Biochemist: How does the starting minibinder sit on its target, the damage-inducible protein DinB from Bacteroidota?

Target: MKAFFKELFEYNFNFNQKTLTILTENQGLVSDKLIKLHSHVANSHGIWNSKIRPSNRSYKPWDIYSVPELIELNLDNFNTSMAIIDEFDLDLPINYSLSTGKMFTHSIRDILFQIINHSTYHRGQIATEFRQCNMEPILTDWIVYKMS

Starting binder: MSKEELIKELADKLVDALFEMDEEAVKKILFEYTKKFKELGVELTADDVVEFIKEFVKKGGGADRYDKNEVMYAAYDNLILLDDILVEVRKELQ

Backbone model:
């Protein structure tokens, strides 16, 4: 299970990094929506990592970052997730609360998969926005990654 | 305005703000509607907001501009944001 999750996070990091590199190379074409979507993916990743391993950094779901900041955040988020996978039993339940005090309990495995699944969903939206900005999206499917 | 009309109006405005990822719009809408629901004796929660969007979509709301499944994803995906903003709004109304 740990080896599979490491591979999922390597996949997720690799394609998020490639997509951000394209933004760096095409800054004149990048819409506000692309920045918002990438920022949301980075913030959500950081929020979920912080439920497992508390951080000094506060993440807000819609905070906006520059492309260089996003490249750094994706690396930091990836490294934190890999450390979580190494350190914890993935079946360990995590108790966390929302700002209202509403409580939830989920396994580390479920939280890690939420990060992957959420990022994959928004990569689909990012691909659509690439085309609307006249940029060619890359293929980011899991099986494409496995074939390369 | 009836409770049903208030629910529909909130959901309609909030769906647009969620798709635009416009946090200031979401805060303004939730501030306004927290006051209106409080006048009806109801404390608006993030769960209520998600349920109101579900009811709105179920009745065909927003179908002219959004896919219903994408609306529901946006509502659930942003539960943490909605919860954070409602805490902030309640503090401002005290």
């Amino acid at each position: 299970m740990k080896a599979f999750f490491k591979e999922l996070f390597e996949y997720n990091f690799n394609f998020n990094q490639k997509t951000l590199t394209i933004l760096t190379e095409n800054q004149g074409l990048v819409s506000d929506k692309l920045i918002k979507l990438h920022s949301h993916v980075a913030n959500s990743h950081g929020i979920w990592n912080s439920k497992i391993r508390p951080s000094n950094r506060s993440y807000k779901p819609w905070d906006i970052y520059s492309v260089p900041e996003l490249i750094e955040l994706n690396l930091d988020n990836f490294n934190t997730s890999m450390a979580i996978i190494d350190e914890f039993d993935l079946d360990l339940p995590i108790n966390y609360s929302l700002s209202t005090g509403k409580m939830f309990t989920h396994s580390i495995r479920d939280i890690l998969f939420q990060i992957i699944n959420h990022s994959t969903y928004h990569r689909g939206q990012i691909a659509t926005e690439f085309r609307q900005c006249n940029m060619e999206p890359i293929l980011t499917d899991w099986i494409v990654y496995k074939m390369s | 305005m009836s409770k049903e009309e208030l629910i529909k109006e909130l959901a309609d405005k909030l769906v647009d703000a969620l798709f635009e990822m416009d946090e200031e719009a979401v805060k303004k809408i939730l501030f306004e509607y927290t006051k209106k629901f409080k006048e009806l004796g109801v404390e608006l929660t993030a769960d209520d907001v998600v349920e109101f969007i579900k009811e709105f979509v179920k009745k065909g709301g927003g179908a002219d501009r959004y896919d219903k499944n994408e609306v529901m994803y946006a509502a659930y995906d942003n539960l943490i944001l909605l919860d954070d903003i409602l805490v902030e709004v309640r503090k401002e109304l005290q």

Structural biologist: All structures and outcomes here are computed predictions, not measurements, and real binding may differ. The binder's helix 4 supplies much of the interface. Its Asp77 hydrogen-bonds to target His40, His118 and His122, while its Asp83, Asp84 and Val87 meet the target's Ser99–Thr100 loop. Binder Leu18, Met21, Glu23, Val26, Asn78 and Leu81 gather around Trp62, on another target loop.

Biochemist: Each round builds on the best design so far, the incumbent. What does D47E do in helix 3?

Structural biologist: Predicted binding is unchanged. Asp47 forms a salt bridge with target Lys102, whereas the longer glutamate lies against Leu98, Thr100 and Lys102 and hydrogen-bonds to Thr100. Binder Asp83 loses its hold on Thr100, so the changes may cancel. Asp47 stays.

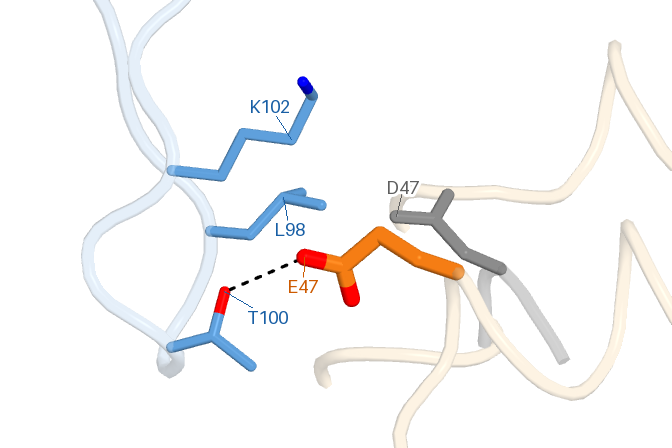
D47E, with the old side chain in gray, the new one in orange, and target Leu98, Thr100 and Lys102 in blue. Only one of the repeated predictions is pictured each time, with dashes for its possible hydrogen bonds; the text counts only contacts that most of the models share.

Biochemist: And R90W, in helix 4?

Structural biologist: It is predicted to be tolerated, without gain, and is not kept. Arginine only grazes target Thr100, and tryptophan finds no lasting partner for its ring.

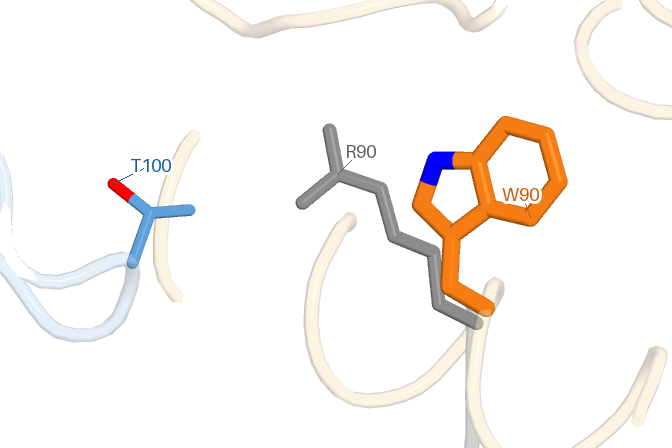
R90W beside target Thr100.

Biochemist: What about Y73R, N78A, L81E and V87E together, all in helix 4?

Structural biologist: They are predicted to destabilize the complex and are dropped. Arg73 still meets target Tyr121, but Ala78 cannot keep the hydrogen bond to target Trp62, and Glu87 touches target Ser99 without Thr100. Glu81 puts a charge against target Pro61 and Trp62, where leucine offers a nonpolar surface. That is a plausible cost, though no substitution is isolated here.

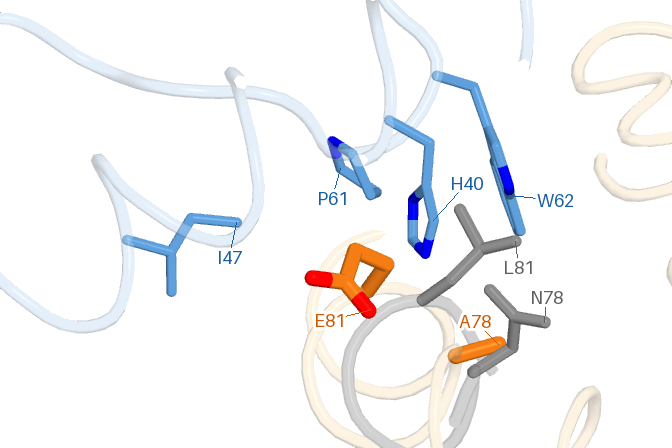
L81E and N78A with target His40, Ile47, Pro61 and Trp62.

Biochemist: How does I80F fare, on the same helix?

Structural biologist: This variant is expected to be a stronger binder and becomes the incumbent. Isoleucine only skims target Ile47, Trp48, Pro61 and Leu98, while phenylalanine settles against target Tyr96, Ser97, Leu98 and Phe104. The larger ring probably fills a mostly hydrophobic space that isoleucine leaves open.

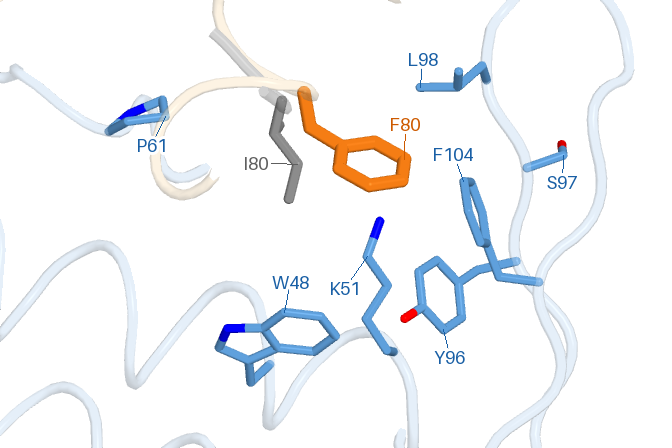
I80F among target Trp48, Tyr96, Ser97, Leu98 and Phe104.

Biochemist: What follows from E23N in helix 2, with E70R, D77F and D83E in helix 4?

Structural biologist: Predicted binding is sharply reduced, and the set is discarded. No reliable bound arrangement emerges, so the new contacts are unknown. In the incumbent, Glu23 pairs with target Lys60, Glu70 brushes target Tyr121, and Asp83 bonds to target Ser99. Phenylalanine could not reproduce Asp77's hydrogen bonds to the target histidines, but the blame may be shared.

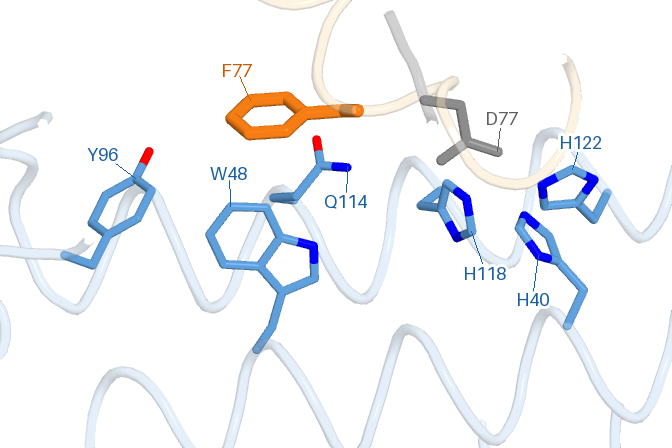
D77F with target His40, His118, His122 and their neighbors.

Biochemist: And D83E alone?

Structural biologist: It is predicted to be damaging, so Asp83 stays. Aspartate hydrogen-bonds to both the backbone and side chain of target Ser99. Glutamate bonds to Thr100 instead, and binder Thr45 and Leu79 lose their contacts nearby. With the charge unchanged, the extra length seems to fit this loop poorly.

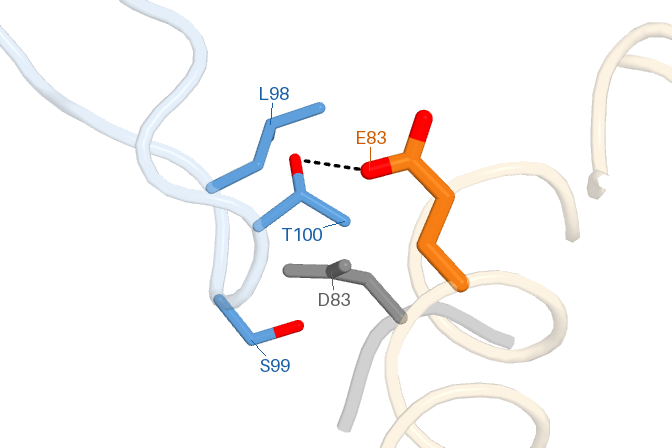
D83E beside target Leu98, Ser99 and Thr100.

Biochemist: What does N78A do by itself?

Structural biologist: It is predicted to stabilize the complex and joins Phe80 in the incumbent. Alanine gives up asparagine's hydrogen bond to target Trp62 and hardly reaches the ring, so the contacts don't explain the gain. Its earlier appearance in a losing set shows how a group can conceal a useful substitution.

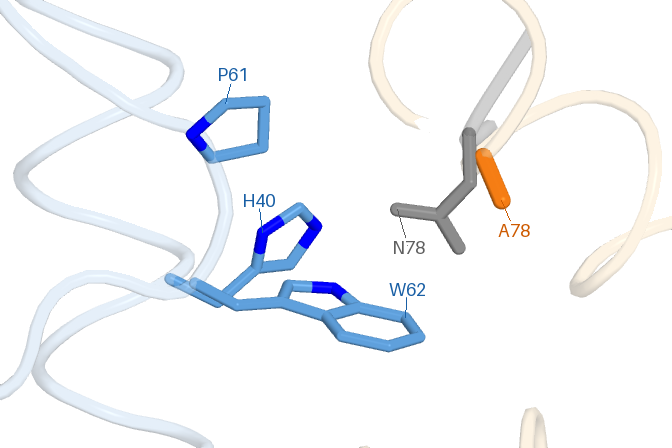
N78A near target His40, Pro61 and Trp62.

Biochemist: How about M21F, in the loop after helix 1, with T34S, F80E and L81E?

Structural biologist: That design is expected to be a much weaker binder and is set aside. Phe21 keeps methionine's contacts with target Lys36, His40 and Trp62 and adds Lys33 and Leu37. Binder position 34, in helix 2, stays off the interface. Glu80 gains a salt bridge to target Lys51 but loses Tyr96 and Phe104, and Glu81 again faces target Pro61 and Trp62. Burying carboxylates against nonpolar surfaces probably costs more than the bridge returns, though the effects are not separated.

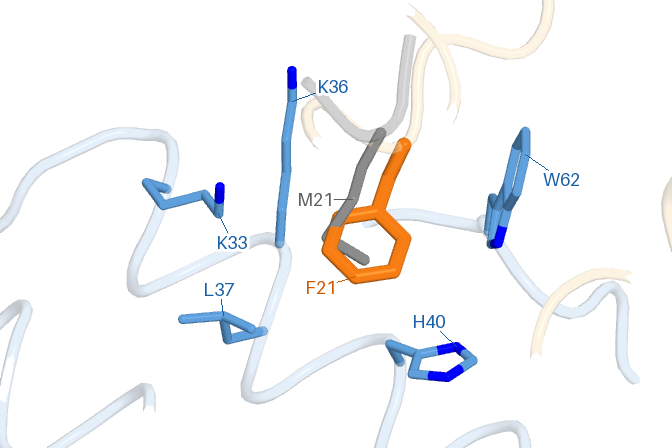
M21F among target Lys33, Lys36, Leu37, His40 and Trp62.

Biochemist: What comes of V89I, in helix 4?

Structural biologist: Predicted binding is about the same, and the incumbent stands. Neither side chain makes lasting contact with the target.

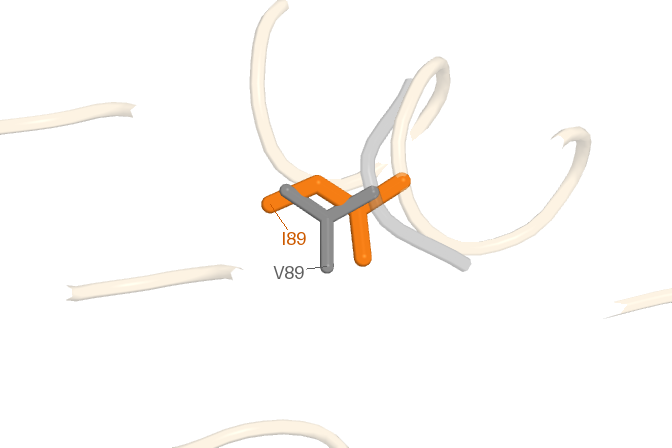
V89I, with no target residue close enough to draw.

Biochemist: And D22W, in the loop between helices 1 and 2?

Structural biologist: It is predicted to be severely damaging, so Asp22 remains. Aspartate has only a glancing contact with target Trp62, and the variant cannot be placed with confidence. Tryptophan might crowd the site or reshape the binder loop carrying Met21, but the contacts don't establish why.

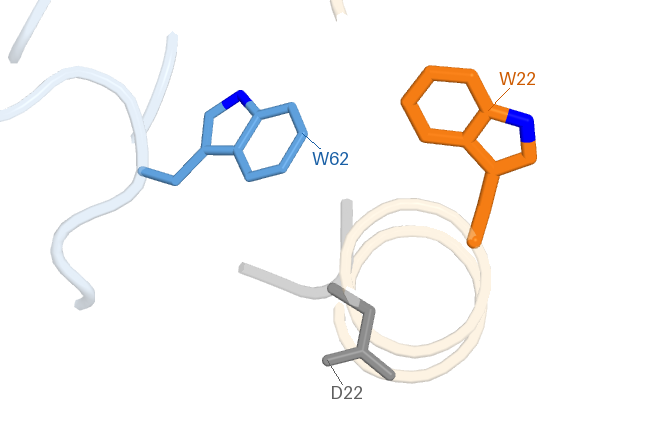
D22W near target Trp62, with the variant laid onto the earlier design's pose.

Biochemist: What does E39K do in helix 2?

Structural biologist: The charge reversal is predicted to be tolerated, with no benefit. Neither residue engages the target steadily, and Glu39 is retained.

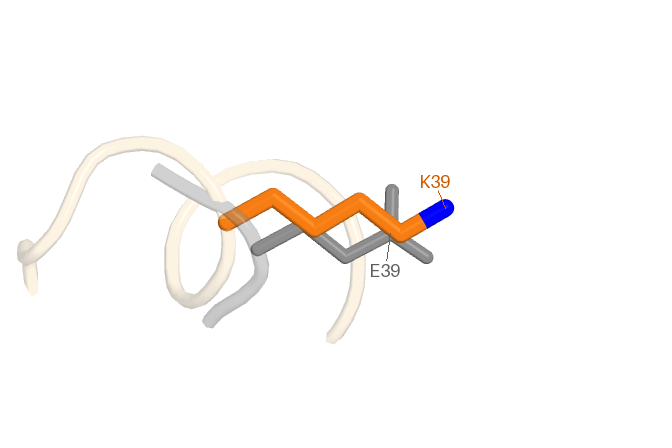
E39K, with no target residue near enough to show.

Biochemist: And F19E, in helix 1?

Structural biologist: Predicted binding is unchanged, and Phe19 stays. Both residues hydrogen-bond to target Lys33 through their backbone, which probably explains why the side chain matters little.

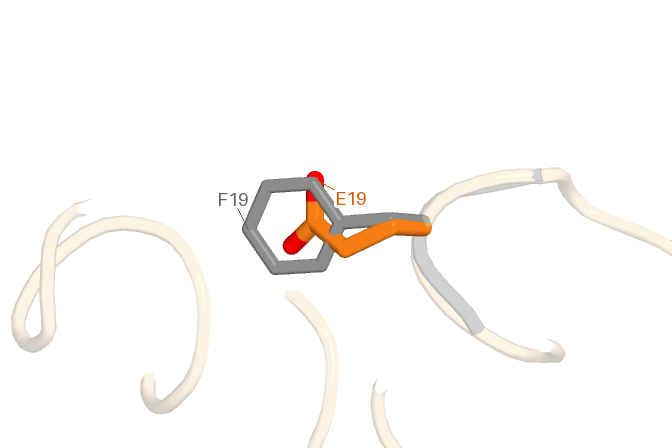
F19E, shown without target residues because none is close enough.

Biochemist: What about T45N, in the loop before helix 3?

Structural biologist: The variant is expected to bind about as well and is not adopted. Threonine and asparagine both rest against target Thr100, so either small polar group seems to serve.

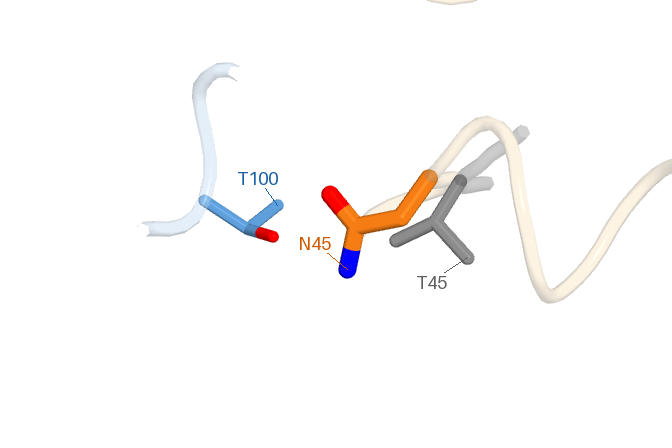
T45N beside target Thr100.

Biochemist: How do A25K, A78S, V87E and V89I fare together?

Structural biologist: The combination is predicted to be advantageous and becomes the incumbent. Glu87 lies against target Ser99, which valine by now only brushes. Ser78, like alanine, scarcely reaches target Trp62, and binder Lys25, in helix 2, and Ile89 have no steady target partner. Binder Met21 gains a backbone hydrogen bond to target Lys36, and Phe80 trades target Phe104 for Ile47 and Trp48. The binder may be seated a little differently, but no single substitution can take the credit.

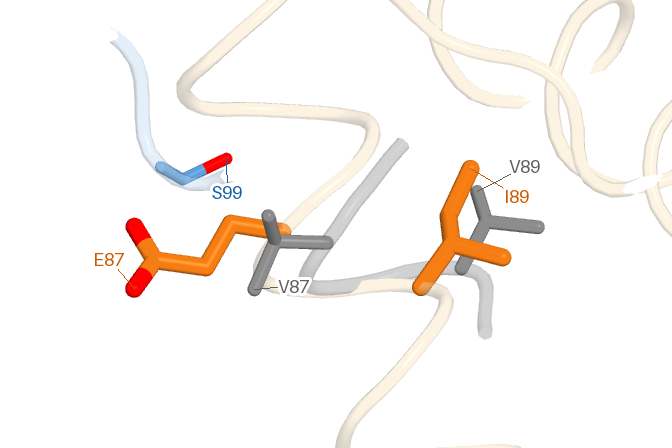
V87E and V89I with target Ser99.

Biochemist: What happens with E23S, E70K, D83V and E87D?

Structural biologist: They are predicted to destabilize the complex greatly and are rejected. No dependable placement is found. The original residues meet target Trp62, Tyr121 (lightly) and Ser99. Valine cannot make Asp83's side-chain hydrogen bonds, which may be part of the cause.

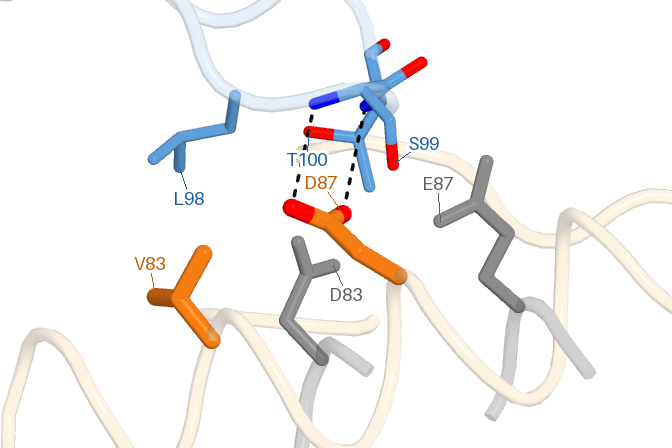
D83V and E87D with target Leu98, Ser99 and Thr100.

Biochemist: And E23N on its own?

Structural biologist: Predicted binding is reduced, so Glu23 stays. Asparagine still touches target Trp62, but binder Leu18 loses that ring, and binder Phe19 and Met21 lose target Lys33. Binder Asp84 and Ile85 now meet Trp62. Glutamate may help hold the binder's first two helices in position.

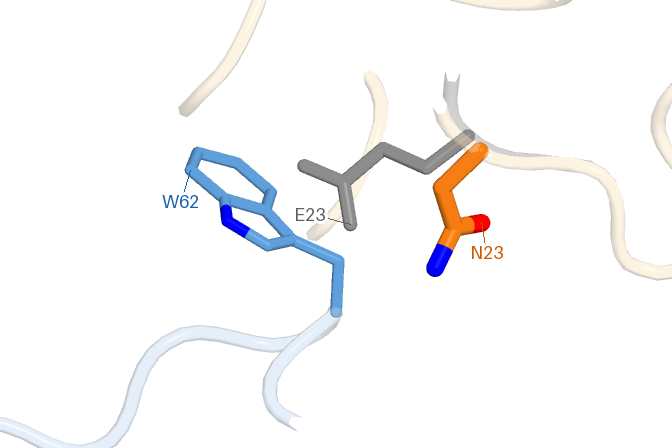
E23N beside target Trp62.

Biochemist: Which design comes out best overall?

Structural biologist: The one carrying A25K, N78S, I80F, V87E and V89I. It is expected to be a much stronger binder than the starting design, and its interface is predicted with confidence.

Final binder: MSKEELIKELADKLVDALFEMDEEKVKKILFEYTKKFKELGVELTADDVVEFIKEFVKKGGGADRYDKNEVMYAAYDSLFLLDDILEEIRKELQ

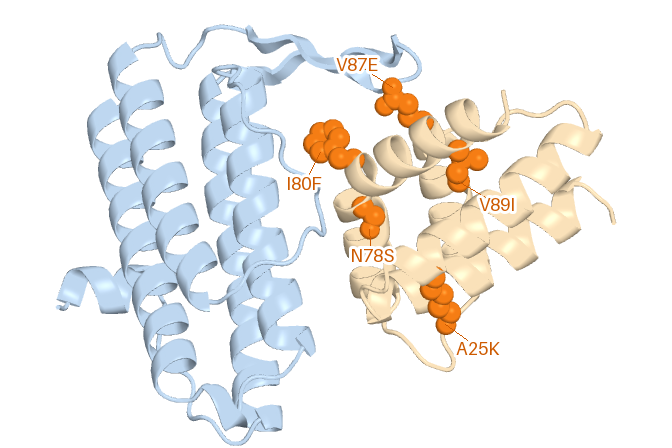
The final complex, with the target in pale blue, the binder in pale orange, and side chains that differ from the start as orange spheres.

Biochemist: So what does this target want from a binder?

Structural biologist: The predictions favor an aromatic ring at binder position 80, against target Ile47, Trp48, Tyr96 and Leu98. Around target Trp62, the best design keeps nonpolar Leu18, Met21, Val26 and Leu81, with glutamate preferred at 23 and a small residue, alanine or serine, at 78. The binder's polar anchors are the short Asp83 at target Ser99 and Asp77 at the target histidines, though Asp77 is never changed alone.

The predictions disfavor tryptophan at binder position 22, asparagine at 23 and a longer acid at 83. Glutamate at 80 or 81 also looks costly, on the evidence of combined substitutions only. Binder positions 19, 39, 45, 47, 89 and 90 accept the single substitutions tried with little change in predicted binding.